# Designing a nanobody against a HicB-like antitoxin

The surface covered by the nanobody had three parts: exposed strands bearing aromatic side chains, a helix that ran from a hydrophobic patch to a polar end, and a loop mixing acidic and aromatic residues. It belonged to a HicB-like antitoxin domain-containing protein from a toxin-antitoxin system.

Target sequence: MEQRTFTVILQPETDPEFNGYYNAIVPALPGCFSYGANKEEALSNIKEAITVYLEDLESHGEPIPPDTVEQVKVAV

Starting nanobody (VHH): EVQVVESGGGLVQPGGSLRLSCAASGFTFRSGLFSLGWYRQAPGNQHERVAIINMIDNTQYPDSVKGRFTISRDNAKNTGYLQMNSLKSEDTAVYYCAADDIHERGGDYWGQGTQVTVSS

Modelled complex:
């Protein structure tokens, strides 16, 4: 079974009207986002969103973007 | 050109209901791959988010409208909806729909708004 790995940025929602929510985005997949009432739910939802996103890309013959994330060290 | 048009606004008494529509044209929403947001702005205020629905139908509402407003979408009609129940005078605003088409990476399409007025 083929698997792909994507980086997810998970951040608590900052709008007080949405207190307690976490937002999830995928840098490699523009427009692919979800959220949840806790970290676990947000991660579960973004996995489902990624799956649907990739299925749509493949069904339309579009390439799947690579997950290219780099870490750098800086002097502070 | 992609266009988004809101409709369904009007004058309603407190406790009443309205259903707003958000019709998109100039592109076809792909199956499950558009997200939709409803925002509102009263004069002199900034936009506030009142409902969002993503590509997998996850919804999110602020506490101020939770339990009263319901967002939905109909991919076959390229249309989104906002059902507003138990309306209060504080809900008076211009309501805007914003749609995000995955093919236009990071592009939001906004309509010109529809006025909702809640007054006795």
């Amino acid at each position: 079974m083929e698997q792909r790995t994507f980086t997810v940025i998970l951040q608590p929602e900052t709008d007080p009207e949405f207190n307690g929510y976490y937002n999830a985005i995928v840098p490699a997949l523009p427009g692919c986002f979800s959220y949840g009432a806790n970290k676990e739910e947000a991660l579960s939802n973004i996995k489902e969103a990624i799956t649907v996103y990739l299925e749509d890309l493949e069904s339309h013959g579009e390439p799947i973007p690579p997950d290219t994330v780099e870490q750098v060290k800086v002097a502070v | 050109e992609v266009q988004v048009v809101e409709s369904g606004g009007g004058l309603v008494q407190p406790g009443g209901s309205l259903r707003l529509s958000c019709a998109a044209s100039g592109f076809t929403f792909r199956s499950g791959l558009f997200s939709l947001g409803w925002y509102r702005q009263a004069p002199g205020n900034q936009h506030e988010r009142v409902a969002i629905i993503n590509m997998i139908d996850n919804t999110q509402y602020p506490d101020s409208v939770k339990g009263r407003f319901t967002i939905s979408r109909d991919n076959a009609k390229n249309t989104g909806y906002l059902q507003m129940n138990s309306l209060k005078s504080e809900d008076t605003a211009v309501y805007y729909c914003a749609a995000d088409d995955i093919h236009e990476r990071g592009g939001d399409y906004w309509g010109q708004g529809t006025q909702v007025t809640v007054s006795s």

All structures and binding outcomes described here were predicted by computation, and none was measured in a laboratory. Residues are numbered sequentially along each chain, not by an antibody scheme.

In the starting model, the binder's CDR2 lay along the target strand from Phe33 to Tyr35 and reached the helix. CDR1 met the helix around target Asp56, CDR3 touched target Pro30 and Tyr53, and framework residues faced the acidic loop. Each variant was made from the best design so far, called the reference, and compared with it.

1. The Ile52→Tyr variant's predicted affinity sank below that of the reference, the starting design. In CDR2, Ile52 had rested against target Tyr35, whereas the variant could not be placed reliably on the target. The larger ring may have lacked room beside the strand, though no dependable structure supported that reading.

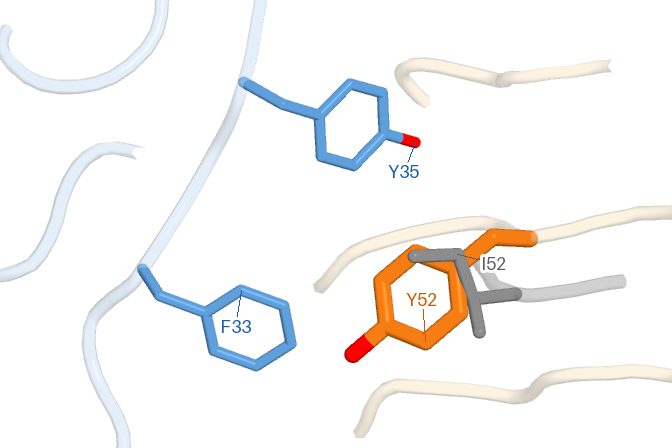
Ile52→Tyr, with the old side chain in gray, the new one in orange, and target Phe33 and Tyr35 in blue. In every panel, a dashed line is a polar contact in that particular model; a bond that most other predictions lack is treated as absent in the text.

2. With Arg30→Ser, predicted binding was roughly preserved. This CDR1 arginine had formed salt bridges with target Asp56 and Glu62, and hydrogen bonds to target His60 and the Asp56 backbone. Serine made no lasting contact. Exposed salt bridges often do little more than repay the cost of shedding water and fixing a flexible side chain, which could explain why these seemed dispensable. The edit was not kept.

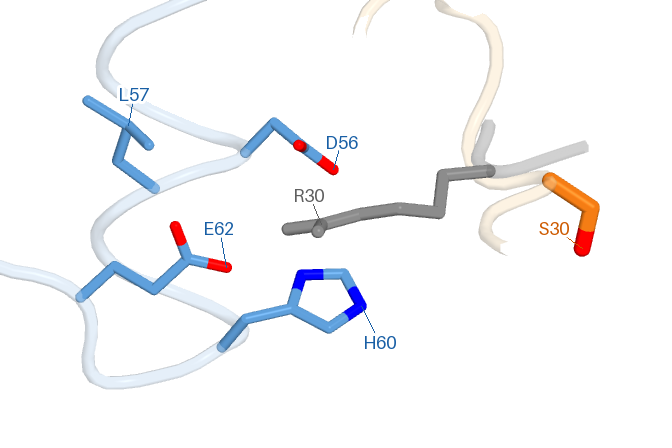
Arg30→Ser beside target Asp56, Leu57, His60 and Glu62.

3. What Arg30→Tyr did, basically, was leave computed binding as it was. Tyrosine lay against target His60 but replaced none of arginine's polar bonds. Since three very different side chains fared alike, binder position 30 probably contributed little, and the reference kept its arginine.

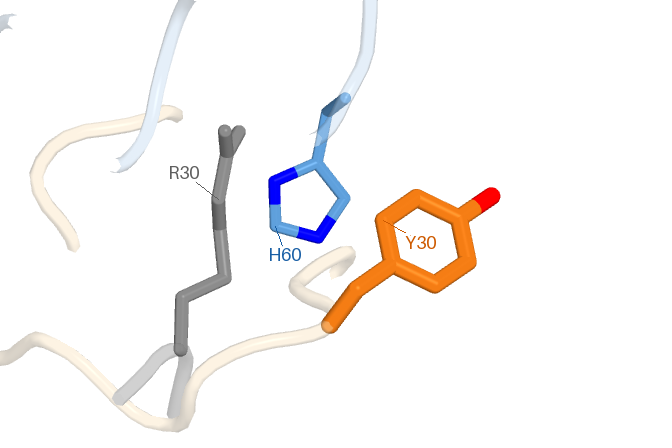
Arg30→Tyr beside target His60, with the old binder superimposed on the new pose.

4. For Tyr61→Trp, the prediction was a binder on par with the reference. Tyrosine at this CDR2 position had only grazed target Glu17 and Phe18, and tryptophan grazed those and target Tyr21. Hydrogen bonds appeared from the binder's Ile52 backbone to target Tyr35 and from binder Gln60 to target Asn23, but they brought no evident benefit, and the edit was set aside.

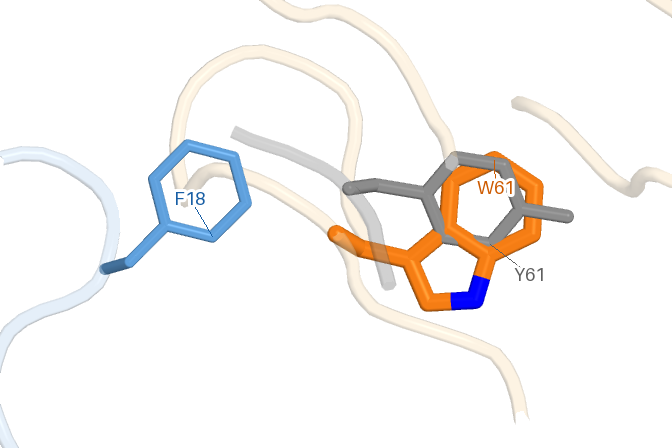
Tyr61→Trp near target Phe18.

5. The Ile102→Val variant's modelled affinity stayed about level with the reference. In CDR3, isoleucine had leaned on target Tyr53; valine kept that contact and also met target Gly31. The smaller branched side chain apparently did the same job, and the reference was unchanged.

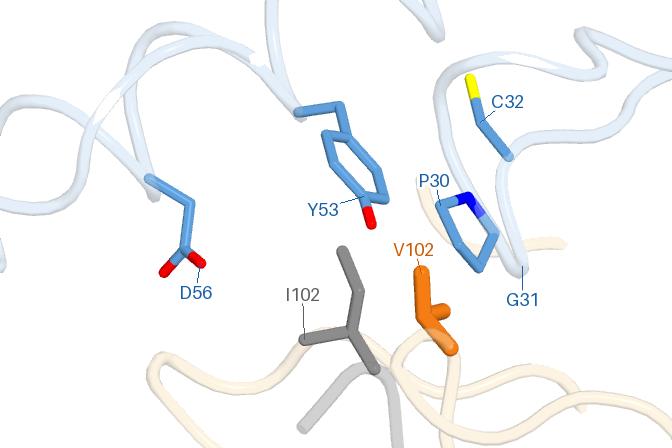
Ile102→Val with target Pro30, Gly31, Cys32, Tyr53 and Asp56.

6. With Ile53→Trp, predicted binding was diminished. Ile53 of CDR2 had made only glancing contact with target Tyr35, yet the variant had no trustworthy binding geometry. A residue at the fringe of an interface can still support its neighbours, so tryptophan may have disturbed the shape of CDR2. Isoleucine stayed.

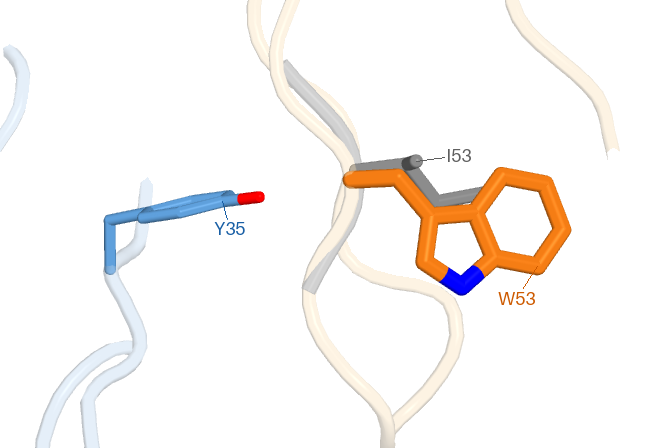
Ile53→Trp near target Tyr35, with the variant superimposed on the earlier design's pose.

7. What Gln60→Met did was boost predicted binding greatly. Both side chains, in CDR2, nestled against target Phe18, Tyr21 and Tyr35, so the likely difference was chemical. Glutamine brought a polar amide to this aromatic cluster, while methionine offered similar reach with a nonpolar, polarizable thioether that suits ring faces. The gain came despite the loss of a hydrogen bond from the binder's Asp63 backbone to target Glu17. This variant became the reference.

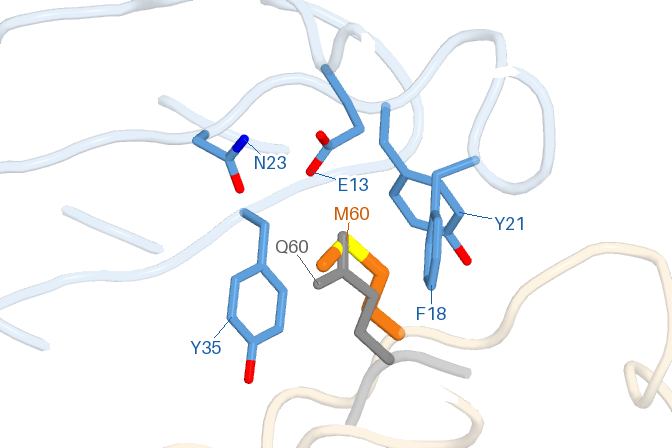
Gln60→Met among target Glu13, Phe18, Tyr21, Asn23 and Tyr35.

8. For Ile53→Ala + Thr59→Ala + Ile102→Phe, the prediction was a looser binder than the reference. The two CDR2 positions remained marginal to the interface, and phenylalanine in CDR3 met target Gly31 and Tyr53, as isoleucine did in the new reference. Elsewhere, target Tyr35 lost its packing with binder Asn54 and its hydrogen bond to the binder's Asn58 backbone. A poorer fit along the strand was plausible, but no single edit could be blamed, and none was kept.

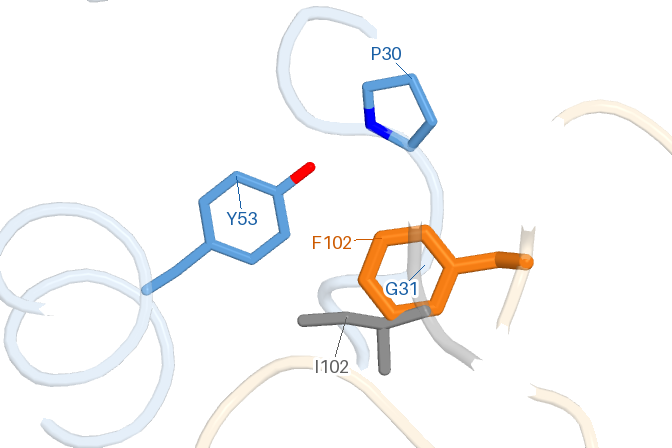
Ile102→Phe with target Pro30, Gly31 and Tyr53, the old binder superimposed on the new pose.

9. The Met55→Tyr + Ile102→Ser + His103→Phe variant's expected affinity stayed close to that of the reference. In CDR2, Met55 had touched target Ala49 and Tyr53; tyrosine instead lay against target Cys32, Ala49 and Val52 and hydrogen-bonded to the Ala49 backbone. In CDR3, Ser102 kept target Gly31 but lost Tyr53, while Phe103 settled against target Tyr53 and Asp56, where histidine had only skimmed Tyr53. Gains and losses may have cancelled, or each may have been small. The reference stood.

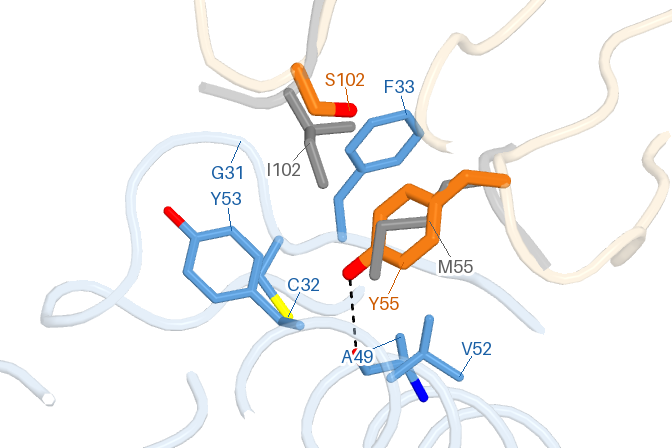
Met55→Tyr + Ile102→Ser with target Gly31, Cys32, Phe33, Ala49, Val52 and Tyr53.

10. With Tyr61→Phe, modelled binding was essentially preserved. With or without its hydroxyl, the ring only brushed target Glu17, Phe18 and Tyr21. Together with the tryptophan variant, this suggested that the choice of aromatic residue mattered little here. Tyrosine was retained.

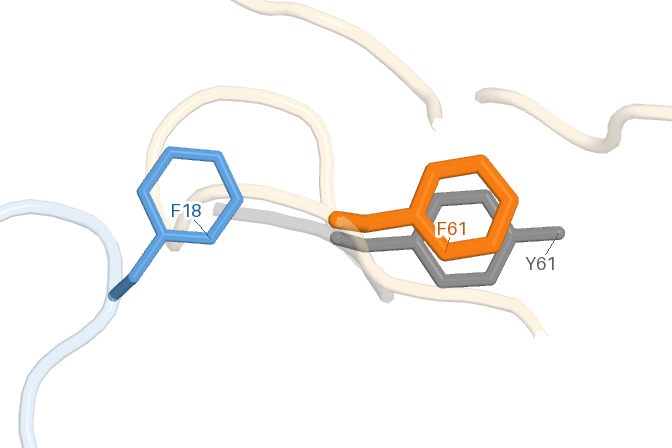
Tyr61→Phe near target Phe18.

11. What Met60→Glu did was reduce predicted binding sharply. Methionine had sat against target Phe18, Tyr21 and Tyr35, and no reliable complex emerged with glutamate. Burying a carboxylate among those rings would be costly, and nearby target Glu13 might have repelled it, although both ideas rested on chemistry alone. Methionine stayed.

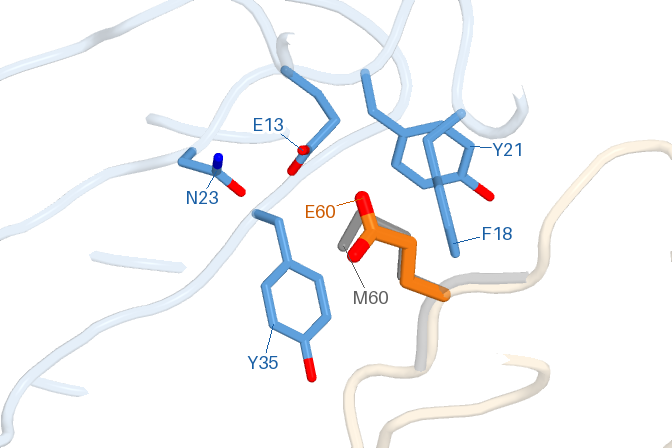
Met60→Glu among target Glu13, Phe18, Tyr21, Asn23 and Tyr35.

12. For Met60→Val, the prediction was a far looser binder, and the reference stood. Valine still touched the same aromatic residues. However, the binder's Asn54 backbone lost its hydrogen bond to target Tyr35, and binder Asn58 lost contact with target Asn45, although the bond from binder Asp63 to target Glu17 returned. Hydrophobicity alone was evidently not enough: short, branched valine probably filled the site poorly, perhaps at the expense of CDR2's alignment.

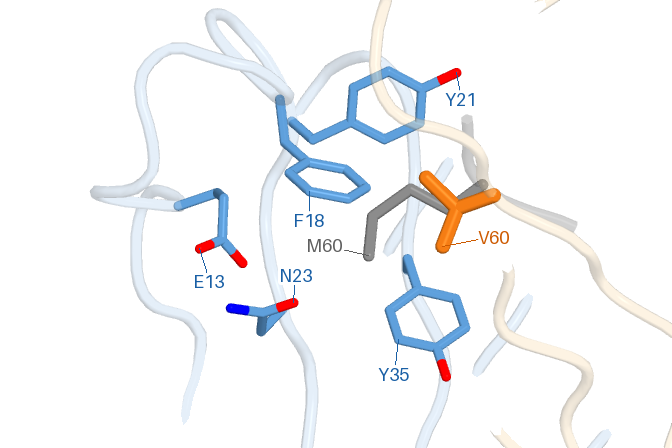
Met60→Val among target Glu13, Phe18, Tyr21, Asn23 and Tyr35.

13. The Leu33→Asp variant's computed affinity fell below that of the reference. The binder's Leu33, in CDR1, had rested on target Asp56, and the edit put one negative charge close to another. Repulsion and lost packing were the likely costs. The binder's Asp63 backbone regained its hydrogen bond to target Glu17 without making up the difference, and leucine stayed.

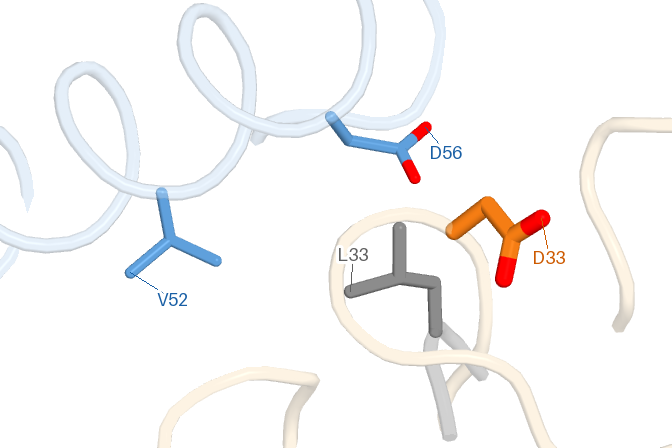
Leu33→Asp beside target Val52 and Asp56.

14. With Met55→Phe, predicted binding was enhanced. Methionine's contacts with target Ala49 and Tyr53 gave way to a ring lying against target Cys32, Ala49 and Val52, and binder Arg105 picked up a contact with target Pro30. The rigid, nonpolar ring probably covered this hydrophobic patch better. Tyrosine had reached the same residues in variant 9 without a gain, but either its hydroxyl or the accompanying edits could have been responsible. The design with Phe55 and Met60 became the reference.

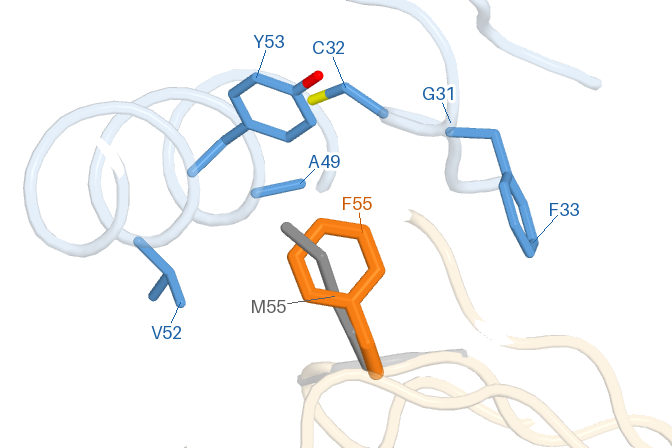
Met55→Phe with target Gly31, Cys32, Phe33, Ala49, Val52 and Tyr53.

15. What Asn54→Leu did was cut computed binding severely. This CDR2 asparagine had hydrogen-bonded to the target's Phe33 backbone and Ser34 and, through its own backbone, to target Tyr35. Leucine touched all three but bonded to none. Nearby, binder Ser35 lost target Phe33, binder Ile56 gained target Asn45, and binder Asn58 exchanged one hydrogen bond to target Tyr35 for another while losing its packing there. The amide probably satisfied polar groups along the strand that leucine could only cover, and asparagine was retained.

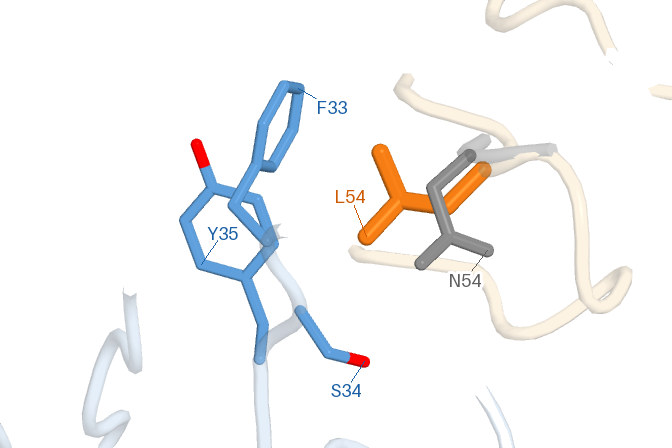
Asn54→Leu against target Phe33, Ser34 and Tyr35.

16. For Ser35→Ile, the prediction was a looser binder than the reference. Both residues, in CDR1, touched target Phe33, but with isoleucine binder Asn54 no longer packed against that residue, and binder Arg105 lost target Pro30. The added bulk may have pushed neighbouring contacts apart. Serine stayed.

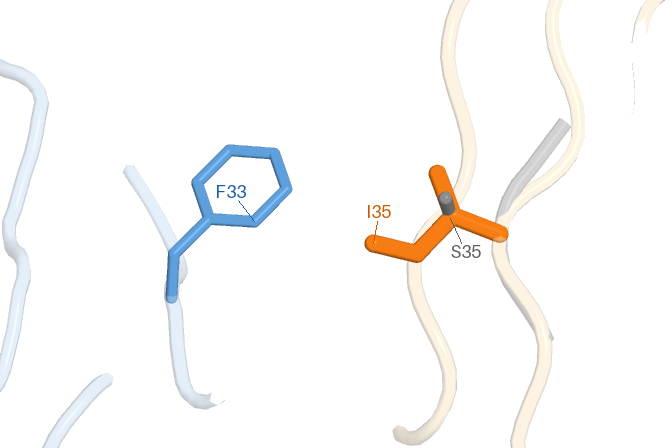
Ser35→Ile beside target Phe33.

17. The Asp100→Ser + Ile102→Val + Glu104→Pro variant's predicted affinity rose above that of the reference. The contacts did not explain this: CDR3 positions 100 and 104 had no consistent target partner before or after, and Val102 kept target Tyr53 while losing Gly31. Removing two negative charges might have helped against an acidic target, and proline might have stiffened the loop. Valine alone had been neutral in an earlier reference, but no edit could be credited separately. All three were carried forward.

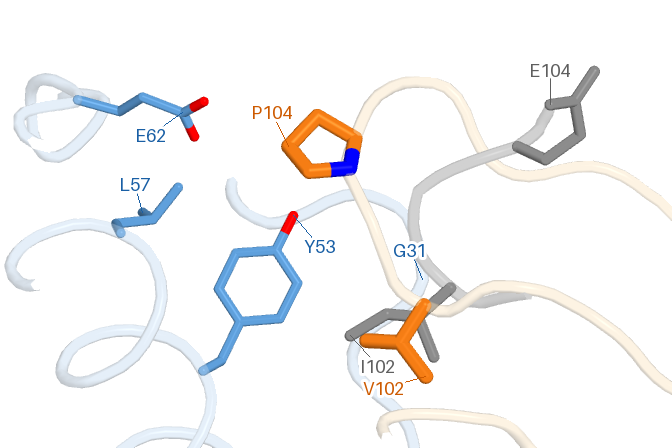
Ile102→Val + Glu104→Pro with target Gly31, Tyr53, Leu57 and Glu62.

The best design overall was variant 17, which differed from the start by Met55→Phe + Gln60→Met + Asp100→Ser + Ile102→Val + Glu104→Pro. It was predicted to bind far better than the starting nanobody, and its interface was modelled with confidence.

Final sequence: EVQVVESGGGLVQPGGSLRLSCAASGFTFRSGLFSLGWYRQAPGNQHERVAIINFIDNTMYPDSVKGRFTISRDNAKNTGYLQMNSLKSEDTAVYYCAASDVHPRGGDYWGQGTQVTVSS

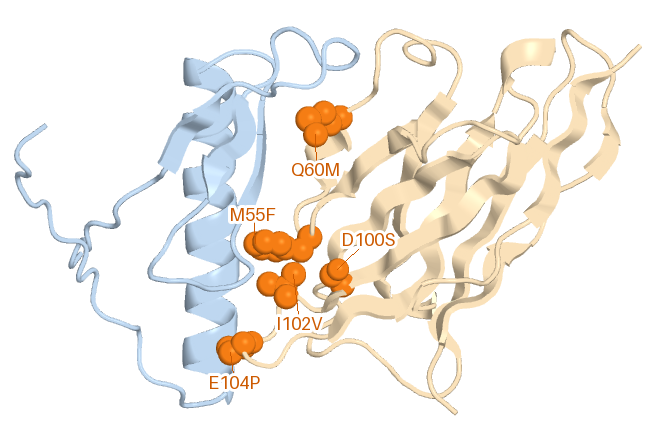
The whole final complex, with the target in pale blue, the binder in pale orange, and side chains that differ from the start as orange spheres.

The predictions placed most of the weight on the binder's CDR2. They favored long, flexible, nonpolar methionine at position 60 against target Phe18, Tyr21 and Tyr35; hydrogen-bonding asparagine at 54 along the target strand; and phenylalanine at 55 against target Cys32, Ala49 and Val52. Around that core, they favored keeping binder Ile52, Ile53, Leu33 and the small Ser35, along with the less acidic, proline-containing CDR3 taken as a set. Binder position 30 tolerated varied side chains, and 61 accepted each aromatic tried. The choices to avoid, by these predictions, were glutamine, glutamate or valine at binder position 60, a hydrophobic replacement for Asn54, extra bulk at 35, 52 or 53, and a negative charge facing target Asp56.